# A helical minibinder on a TrmB-family domain

The starting design is an 86-residue helical minibinder that rests its second and third helices against a TrmB N-terminal domain-containing transcription regulator from an unclassified Methanosarcina. All structures here are models, and computation alone decides whether a change helps, harms or maintains binding.

Target sequence: MHFSRTELQTIAELAKGNTSISTVAEALNKSEKHVYRIVQKLEEKDLAALSSGEIVPRKSTLMVRLTQILDSYPNLIYVLADSGIPILVSLLEAKTVDEIIEETDVKKSTVYALLKKALKISLIKRDGERYVLNERIWREVPDLLREIREKGCLTRECPIIR

Starting binder: MSAAEEAKQKLDKHIELILAAIRSGRSSSAEIERLLLRMSELKLDVLAAIAAEPGSKEERERKRRALQAAFVGAKLRIEKAKDENQ

Structure prediction before any mutation:
Amino acid sequence: MHFSRTELQTIAELAKGNTSISTVAEALNKSEKHVYRIVQKLEEKDLAALSSGEIVPRKSTLMVRLTQILDSYPNLIYVLADSGIPILVSLLEAKTVDEIIEETDVKKSTVYALLKKALKISLIKRDGERYVLNERIWREVPDLLREIREKGCLTRECPIIR
Amino acid sequence: MSAAEEAKQKLDKHIELILAAIRSGRSSSAEIERLLLRMSELKLDVLAAIAAEPGSKEERERKRRALQAAFVGAKLRIEKAKDENQ
């Protein structure tokens, strides 16, 4: 499952109660047209709906967990965005870079960049050539990732992503 | 009582349940995390109820700002309770 940075930023604004197109656009310094397109992507993922200019968060399990995390740790957007979630799901078990690339089909340079960011905030830890999620410090994130792995991604075809 | 007020009461009661669970010292970390996840779910219920209210956009925005302030305050109370019991 992939989320753009702007999608996660929008979810974080919704979690704070900024639920109109205009307030989200102002908060993100984006056009209202841009925010409208982002909300449409969230609707496709069953995370939000647009009703008379109001953005209404859906009460899906994924949306609840995302709002919990982004309300508590807004800086995680920079690590979770784009290929971040696929790489971090792979790290629910300790893995080498080559094993991460093979499981995620993400470019080597992208994997290294993500690992560097995640190490900096202690979201992951390194033991020799292997990386793994740091569950001692970051409990909510592993729980989200396990749910993604368990529910919609049992076969690599996650219904939530589609 | 309005749907938004009912949803807010559920959230407020749940926040007190979390505080009691922490202060008792008898709840596992996993149970506390499940309760915190439910707290986030109940906040979304309040937001949905506010969005469904008739009336002005300005009144709904005022209620959403009040909710966010109360939620931030509740999270601070929860962290204080964790520190006092750990």

Binder helix 2 lies along the target helix bearing Val64, Arg65, Gln68 and Asp71, and also covers the target's Pro57 and Lys59. Helix 3 reaches the target's Lys16 to Ser22 stretch and offers arginines to its Glu54. Each candidate is built on and compared with the reference, the best design up to that point. Mutations always refer to the binder.

## The charged rim

What does E33K/D45L do? Binder Glu33 lies against target Arg139, near the like-charged Glu140, while binder Asp45 forms a salt bridge with target Lys59.

Predicted binding is essentially unchanged, and the starting design remains the reference. Lys33 pairs with target Asp143, and Leu45 still leans on Lys59 without the charge pairing. The gain may offset the loss, or both bridges may be worth little, as is common for exposed ion pairs.

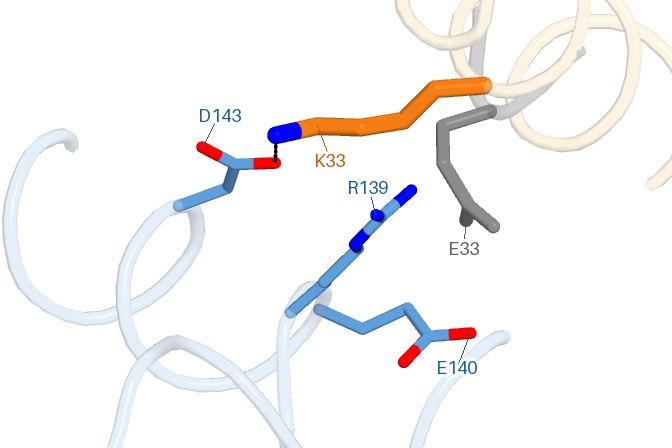
E33K beside target Arg139, Glu140 and Asp143, with the old side chain gray, the new one orange and the target's residues blue. The close-ups each come from a single predicted structure, whose polar contacts are dashed; some don't hold up in repeat predictions, and the text doesn't count them.

How does K43Q/K75E fare? Binder Lys43 hydrogen-bonds to the backbone of target Ala15 and pairs with target Asp71; binder Lys75 hydrogen-bonds to target Ser72.

The pair is predicted to destabilize the complex greatly, and no reliable pose emerges. Removing both positive charges and adding a negative one near the target's Asp71 could be unfavorable, though neither mutation can be singled out.

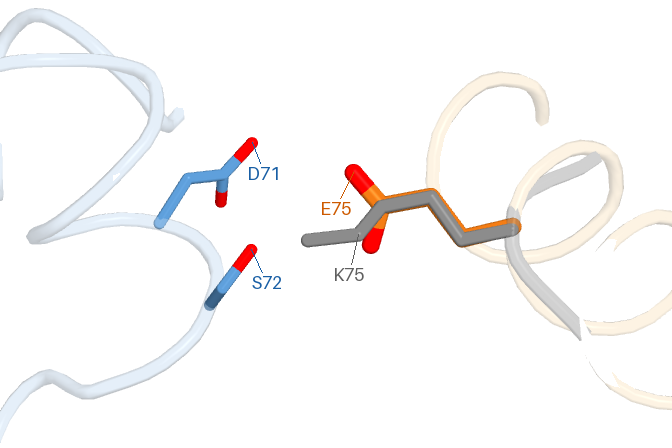
K75E, overlaid on the reference pose, with target Asp71 and Ser72.

What follows from S29K/K43R/R60I? Binder Ser29 has no steady partner, Lys43 links target Ala15 and Asp71, and binder Arg60 pairs with target Glu54.

Predicted binding is far weaker, with the binder's placement uncertain. Arginine keeps the charge at 43 but has a broader tip that may fit differently, and isoleucine at 60 cannot pair with an acid. Either could contribute.

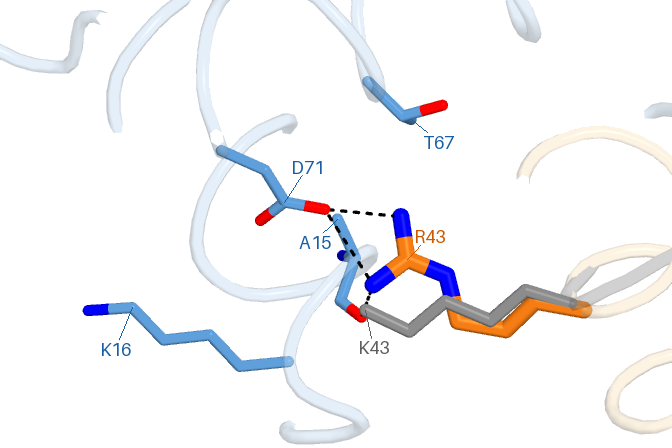
K43R with target Ala15, Lys16, Thr67 and Asp71.

What is the effect of K10R/E33G/K57E? Binder Lys10, on helix 1, makes no lasting contact, Glu33 rests on target Arg139, and binder Lys57 hydrogen-bonds to target Ser22.

Affinity is expected to stay about the same, so the reference stands. Arg10 and Gly33 have no steady partners, and Glu57 sits near the like-charged target Glu54. Binder Arg60 also loses its bridge to Glu54, while binder Leu47 gains contact with target Gly17. The original contacts at 33 and 57 appear dispensable.

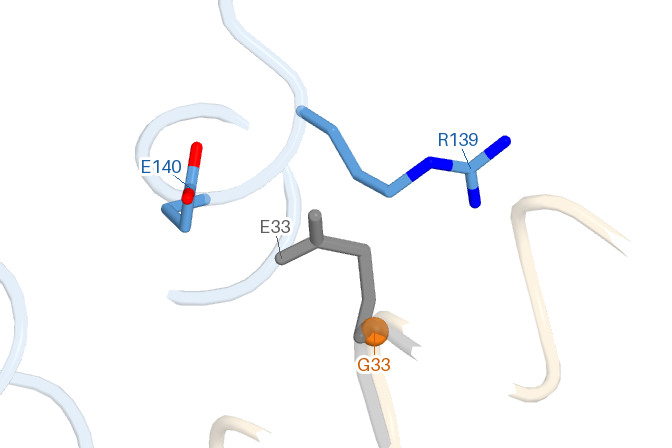
E33G with target Arg139 and Glu140.

## Around target Val64 and Glu54

How does the complex respond to K43I/L44I/F71S? Besides Lys43 with its Ala15 and Asp71 partners, this changes binder Leu44, which nestles against target Pro57 and Val64, and binder Phe71, which only grazes target Asp71.

The mutations are expected to reduce affinity sharply, and the model finds no convincing arrangement. Isoleucine cannot make the side-chain hydrogen bond at 43, and its branching near the backbone may fit poorly at 44. Losing the phenylalanine might also disturb the binder's own packing.

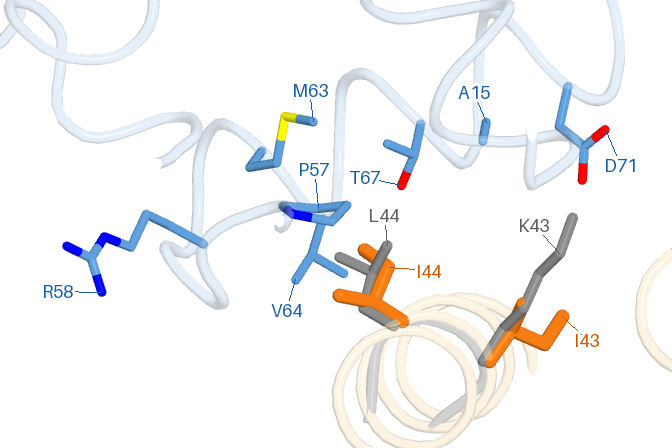
L44I and K43I, overlaid on the reference pose, with target Ala15, Pro57, Val64 and Asp71.

What about E33Q/L37G/S40T? Binder Glu33 touches target Arg139, Leu37 covers target Val64 and Arg65, and Ser40 meets target Gln68.

Predicted binding is much weaker. Thr40 contacts the target's Val64, Thr67 and Gln68, but Gly37 scarcely reaches Val64 or Gln68, and Gln33 only brushes Gln68 and Glu140. Since position 33 has already tolerated other residues, the likeliest cause is glycine at 37, which uncovers a hydrophobic patch and favors helices poorly.

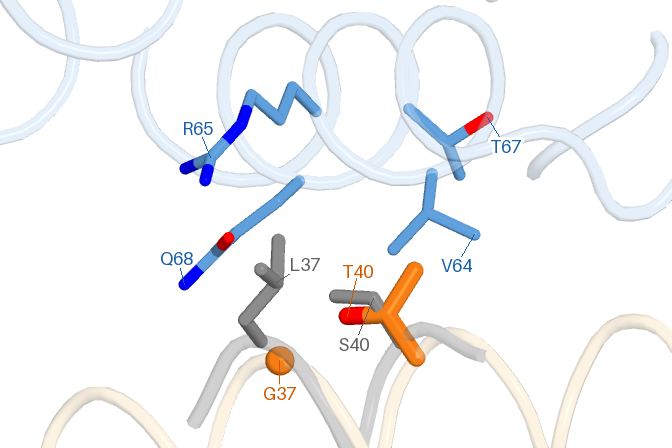
S40T and L37G with target Val64, Arg65, Thr67 and Gln68.

Where does L37F/E41F/R64I lead? Binder Leu37 and Glu41 both lie on target Val64, with Leu37 also on Arg65 and Glu41 on Lys59. Binder Arg64 hydrogen-bonds to target Thr19 and the Gly17 backbone, and pairs with target Glu54.

This set is predicted to destabilize the complex severely, leaving no trustworthy pose. Isoleucine can replace none of the arginine's polar bonds, and neighboring phenylalanines may crowd each other over the target's Val64.

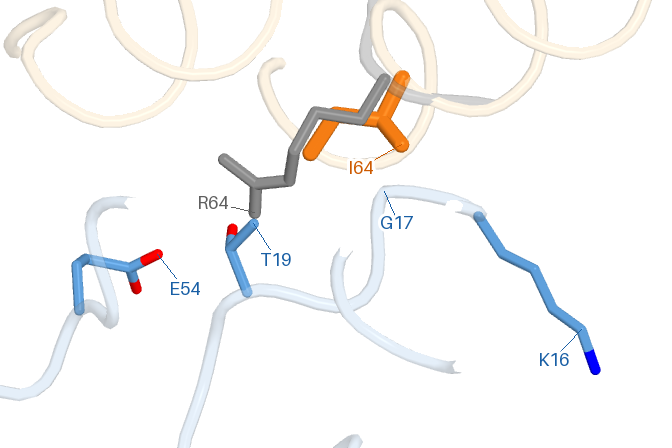
R64I with target Lys16, Gly17, Thr19 and Glu54.

What happens with D45N/R60Y? Binder Asp45 pairs with target Lys59, and binder Arg60 with target Glu54.

A large drop in affinity is expected, and the binding geometry is unresolved. Each of these bridges has vanished before at little cost, so losing them together, or accommodating a ring at 60, may be the difficulty.

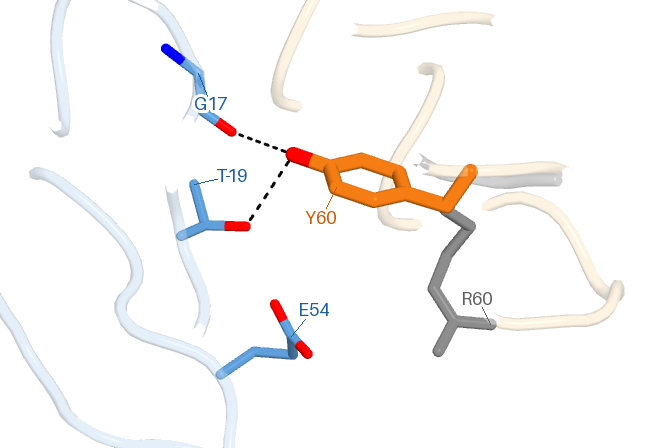
R60Y with target Gly17, Thr19 and Glu54.

How does S40D/E41D/R64Y compare? Binder Ser40 touches target Gln68, Glu41 lies across target Lys59 and Val64, and Arg64 engages target Gly17, Thr19 and Glu54.

Predicted binding is far weaker, and no pose is well supported. Aspartates would hold charge close to the target's hydrophobic Val64, and tyrosine cannot supply the arginine's salt bridge. The separate effects are unknown.

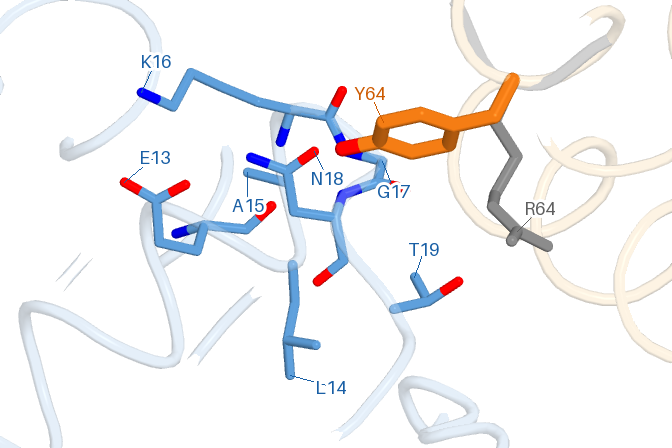
R64Y, overlaid on the reference pose, with target Lys16, Gly17, Asn18 and Thr19.

## Along the target helix from Thr61 to Asp71

What does L37Y/S40Q bring? Binder Leu37 sits on target Val64 and Arg65, and the short Ser40 reaches only target Gln68.

The pair is predicted to stabilize the complex, and this candidate becomes the reference. Tyr37 keeps the leucine's contacts while touching and hydrogen-bonding to target Thr61. Gln40 spreads across the target's Val64, Thr67 and Gln68, and hydrogen-bonds to its Thr67 and Asp71. Longer side chains with polar tips probably suit this mixed surface, although the credit belongs to the pair.

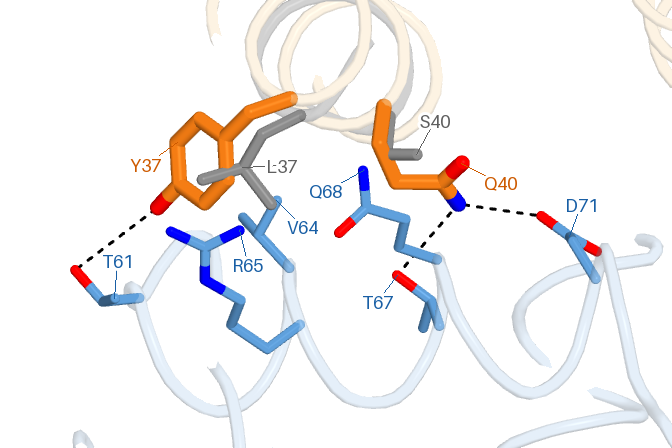
L37Y and S40Q with target Thr61, Val64, Arg65, Thr67, Gln68 and Asp71.

What comes of Y37L/Q40N? Binder Tyr37 spans target Thr61, Val64 and Arg65, and Gln40 bonds to target Thr67 and Asp71.

Predicted binding is weaker, so Tyr37 and Gln40 stay. Leu37 gives up Thr61. Asn40 hydrogen-bonds to Thr67 and the Val64 backbone, but no longer reaches Asp71 or covers Val64. Binder Gln68 and Lys75 pick up bonds to target Asp71, apparently too little to make up for the reduced coverage.

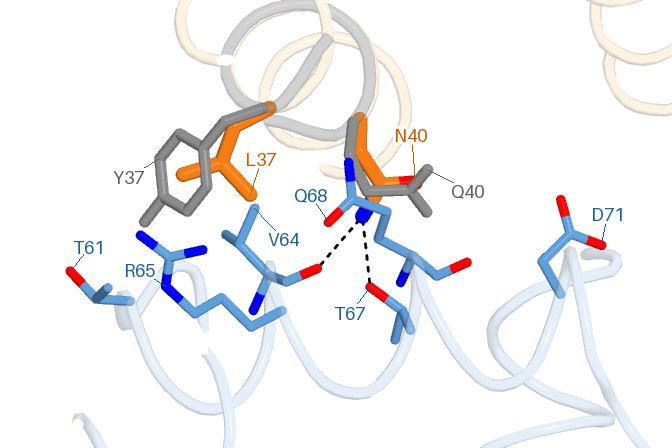
Q40N and Y37L with target Thr61, Val64, Arg65, Thr67, Gln68 and Asp71.

## From target Ala15 and Ser20 across to Asp71

How does S29D/K43Y/Q68Y turn out? Binder Ser29 has no regular contact, Lys43 bonds to the target's Ala15 backbone and Asp71, and the binder's Gln68 rests on target Lys16.

This combination is expected to enhance affinity, making it the new reference. Tyr43 lies on Ala15 and hydrogen-bonds to the backbone of target Ala15 and Gly17. Tyr68 contacts Lys16 and Asp71, hydrogen-bonding to the latter, while Asp29 stays unengaged. Binder Lys75 now pairs with Asp71, Gln40 lets go of it, and Leu47 meets Gly17.

The tyrosines probably help by combining broad rings with hydrogen-bonding tips, though neither is tested alone. A positive charge at 43 is evidently not required in this setting.

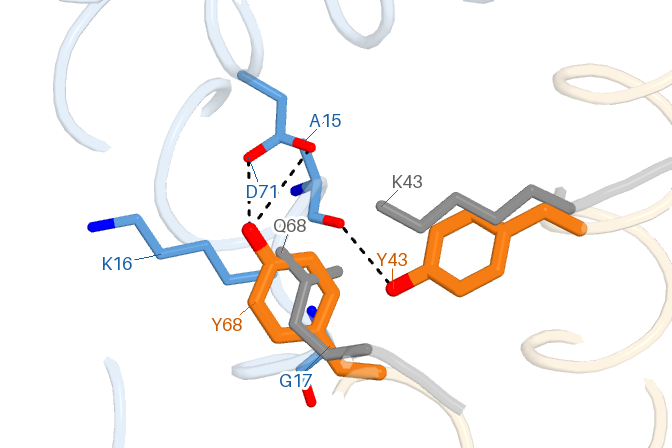
K43Y and Q68Y with target Ala15, Lys16, Gly17 and Asp71.

What results from Q40N/E61R? In the current reference, binder Gln40 touches target Val64 and Gln68 and bonds to Thr67, while binder Glu61 hydrogen-bonds to target Ser20.

These mutations are predicted to destabilize the complex substantially. Asn40 retains only the Gln68 contact, and Arg61 merely skims target Thr23. The shorter amide and the charge reversal each cost a hydrogen bond, which plausibly explains the decline.

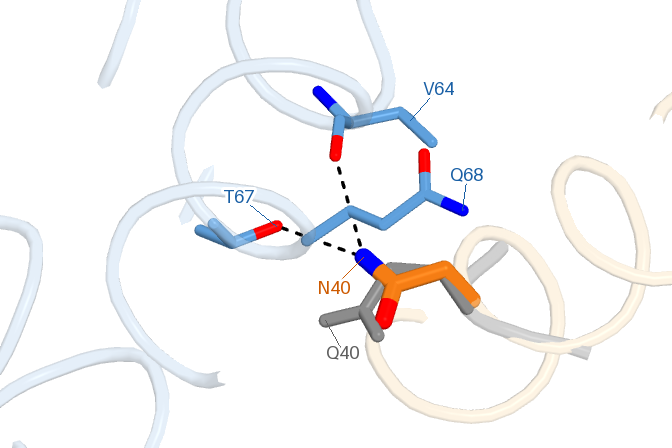
Q40N with target Val64, Thr67 and Gln68.

What difference does R60V/Y68E make? Binder Arg60 pairs with target Glu54, and Tyr68 stretches between target Lys16 and Asp71.

Predicted binding falls steeply, and the binder has no dependable placement. Glutamate at 68 removes the ring and could repel the target's Asp71, while valine at 60 lacks both the reach and the charge to engage Glu54.

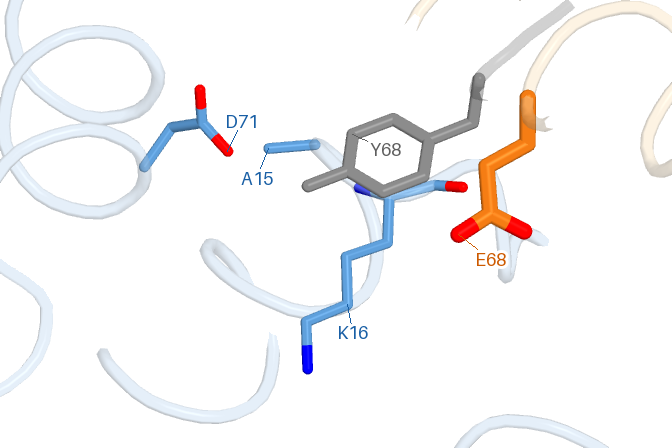
Y68E with target Ala15, Lys16 and Asp71.

How does R64S/Y68W perform? Binder Arg64 bonds to target Thr19 and Glu54, and Tyr68 rests on target Lys16 and Asp71, hydrogen-bonding to the acid.

The change is expected to reduce affinity. Ser64 only touches target Gly17, and Trp68 preserves the packing without the hydrogen bond. The lost polar bonds are the likely cost. A pose survives here, unlike in the candidates with isoleucine or tyrosine at 64, though the accompanying mutations differ.

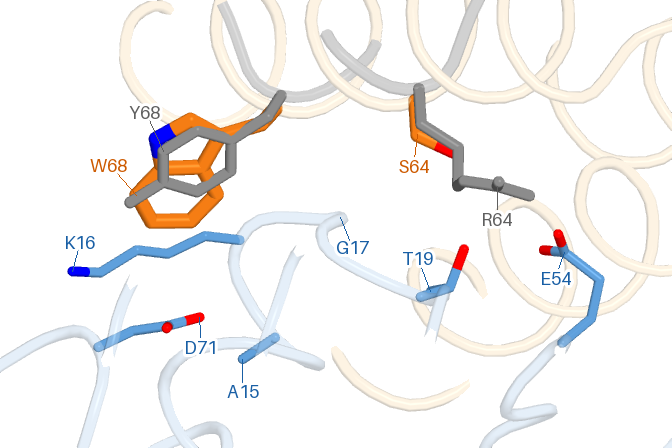
Y68W and R64S with target Lys16, Gly17, Thr19, Glu54 and Asp71.

What does L44Q/Y68V do to the interface? Binder Leu44 covers target Pro57 and Val64, and Tyr68 joins target Lys16 to Asp71.

Predicted binding is much weaker, with no clear docking position. Glutamine would put a polar amide on a nonpolar patch, and valine is probably too short to span the tyrosine's partners.

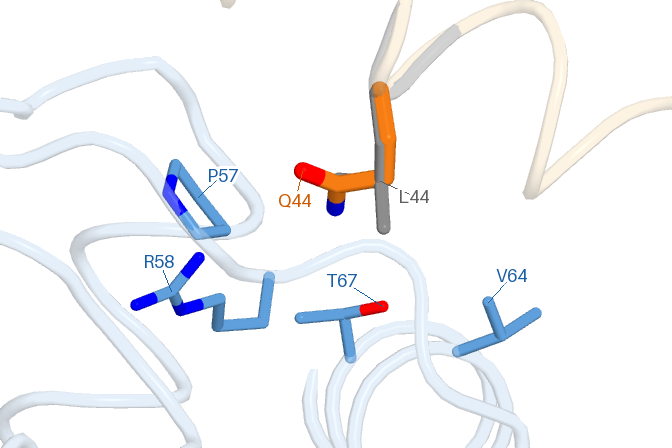
L44Q, overlaid on the reference pose, with target Pro57, Arg58, Val64 and Thr67.

What is the outcome of Q40Y/E61T? Binder Gln40 lies on target Val64 and Gln68 and bonds to Thr67; binder Glu61 bonds to target Ser20.

The pair is predicted to destabilize the complex, and the reference is kept. Tyr40 touches the target's Thr67, Gln68 and Asp71 and hydrogen-bonds to Asp71, but leaves Val64, while binder Tyr68 loses its packing on Asp71. Thr61 finds no steady partner. The tyrosines may compete for space, and the missing Ser20 bond may add to the loss.

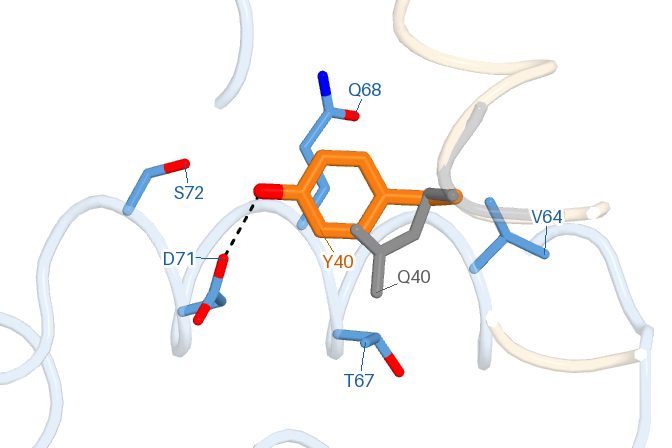
Q40Y with target Val64, Thr67, Gln68, Asp71 and Ser72.

## What the target favors

The best design carries S29D/L37Y/S40Q/K43Y/Q68Y. Its predicted binding is far stronger than that of the start, and its interface is modelled with confidence.

Final binder: MSAAEEAKQKLDKHIELILAAIRSGRSSDAEIERLLYRMQELYLDVLAAIAAEPGSKEERERKRRALYAAFVGAKLRIEKAKDENQ

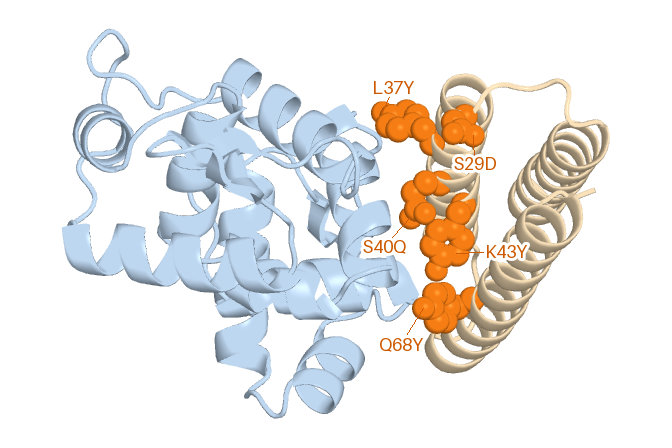
The final complex, with the target pale blue, the binder pale orange and the side chains that differ from the start as orange spheres.

The predictions favor side chains that both cover surface and end in a hydrogen-bonding group. On binder helix 2, that means tyrosine at 37 for target Thr61, Val64 and Arg65, glutamine at 40 for Val64, Thr67 and Gln68, and tyrosine at 43 for the Ala15 and Gly17 backbone. Leucine at 44 supplies nonpolar cover for target Pro57 and Val64, with binder Glu41 alongside.

On helix 3, they favor tyrosine at 68 between target Lys16 and Asp71, lysine at 75 for Asp71, arginines at 60 and 64 facing Glu54, and glutamate at 61 for Ser20. Binder positions 10, 33, 45 and 57 appear more tolerant.

The predictions disfavor glycine at 37, a shortened amide at 40, polar or beta-branched residues at 44, replacement of either arginine, and acids facing the target's Asp71. Because every candidate combines mutations, these preferences for individual positions remain inferences.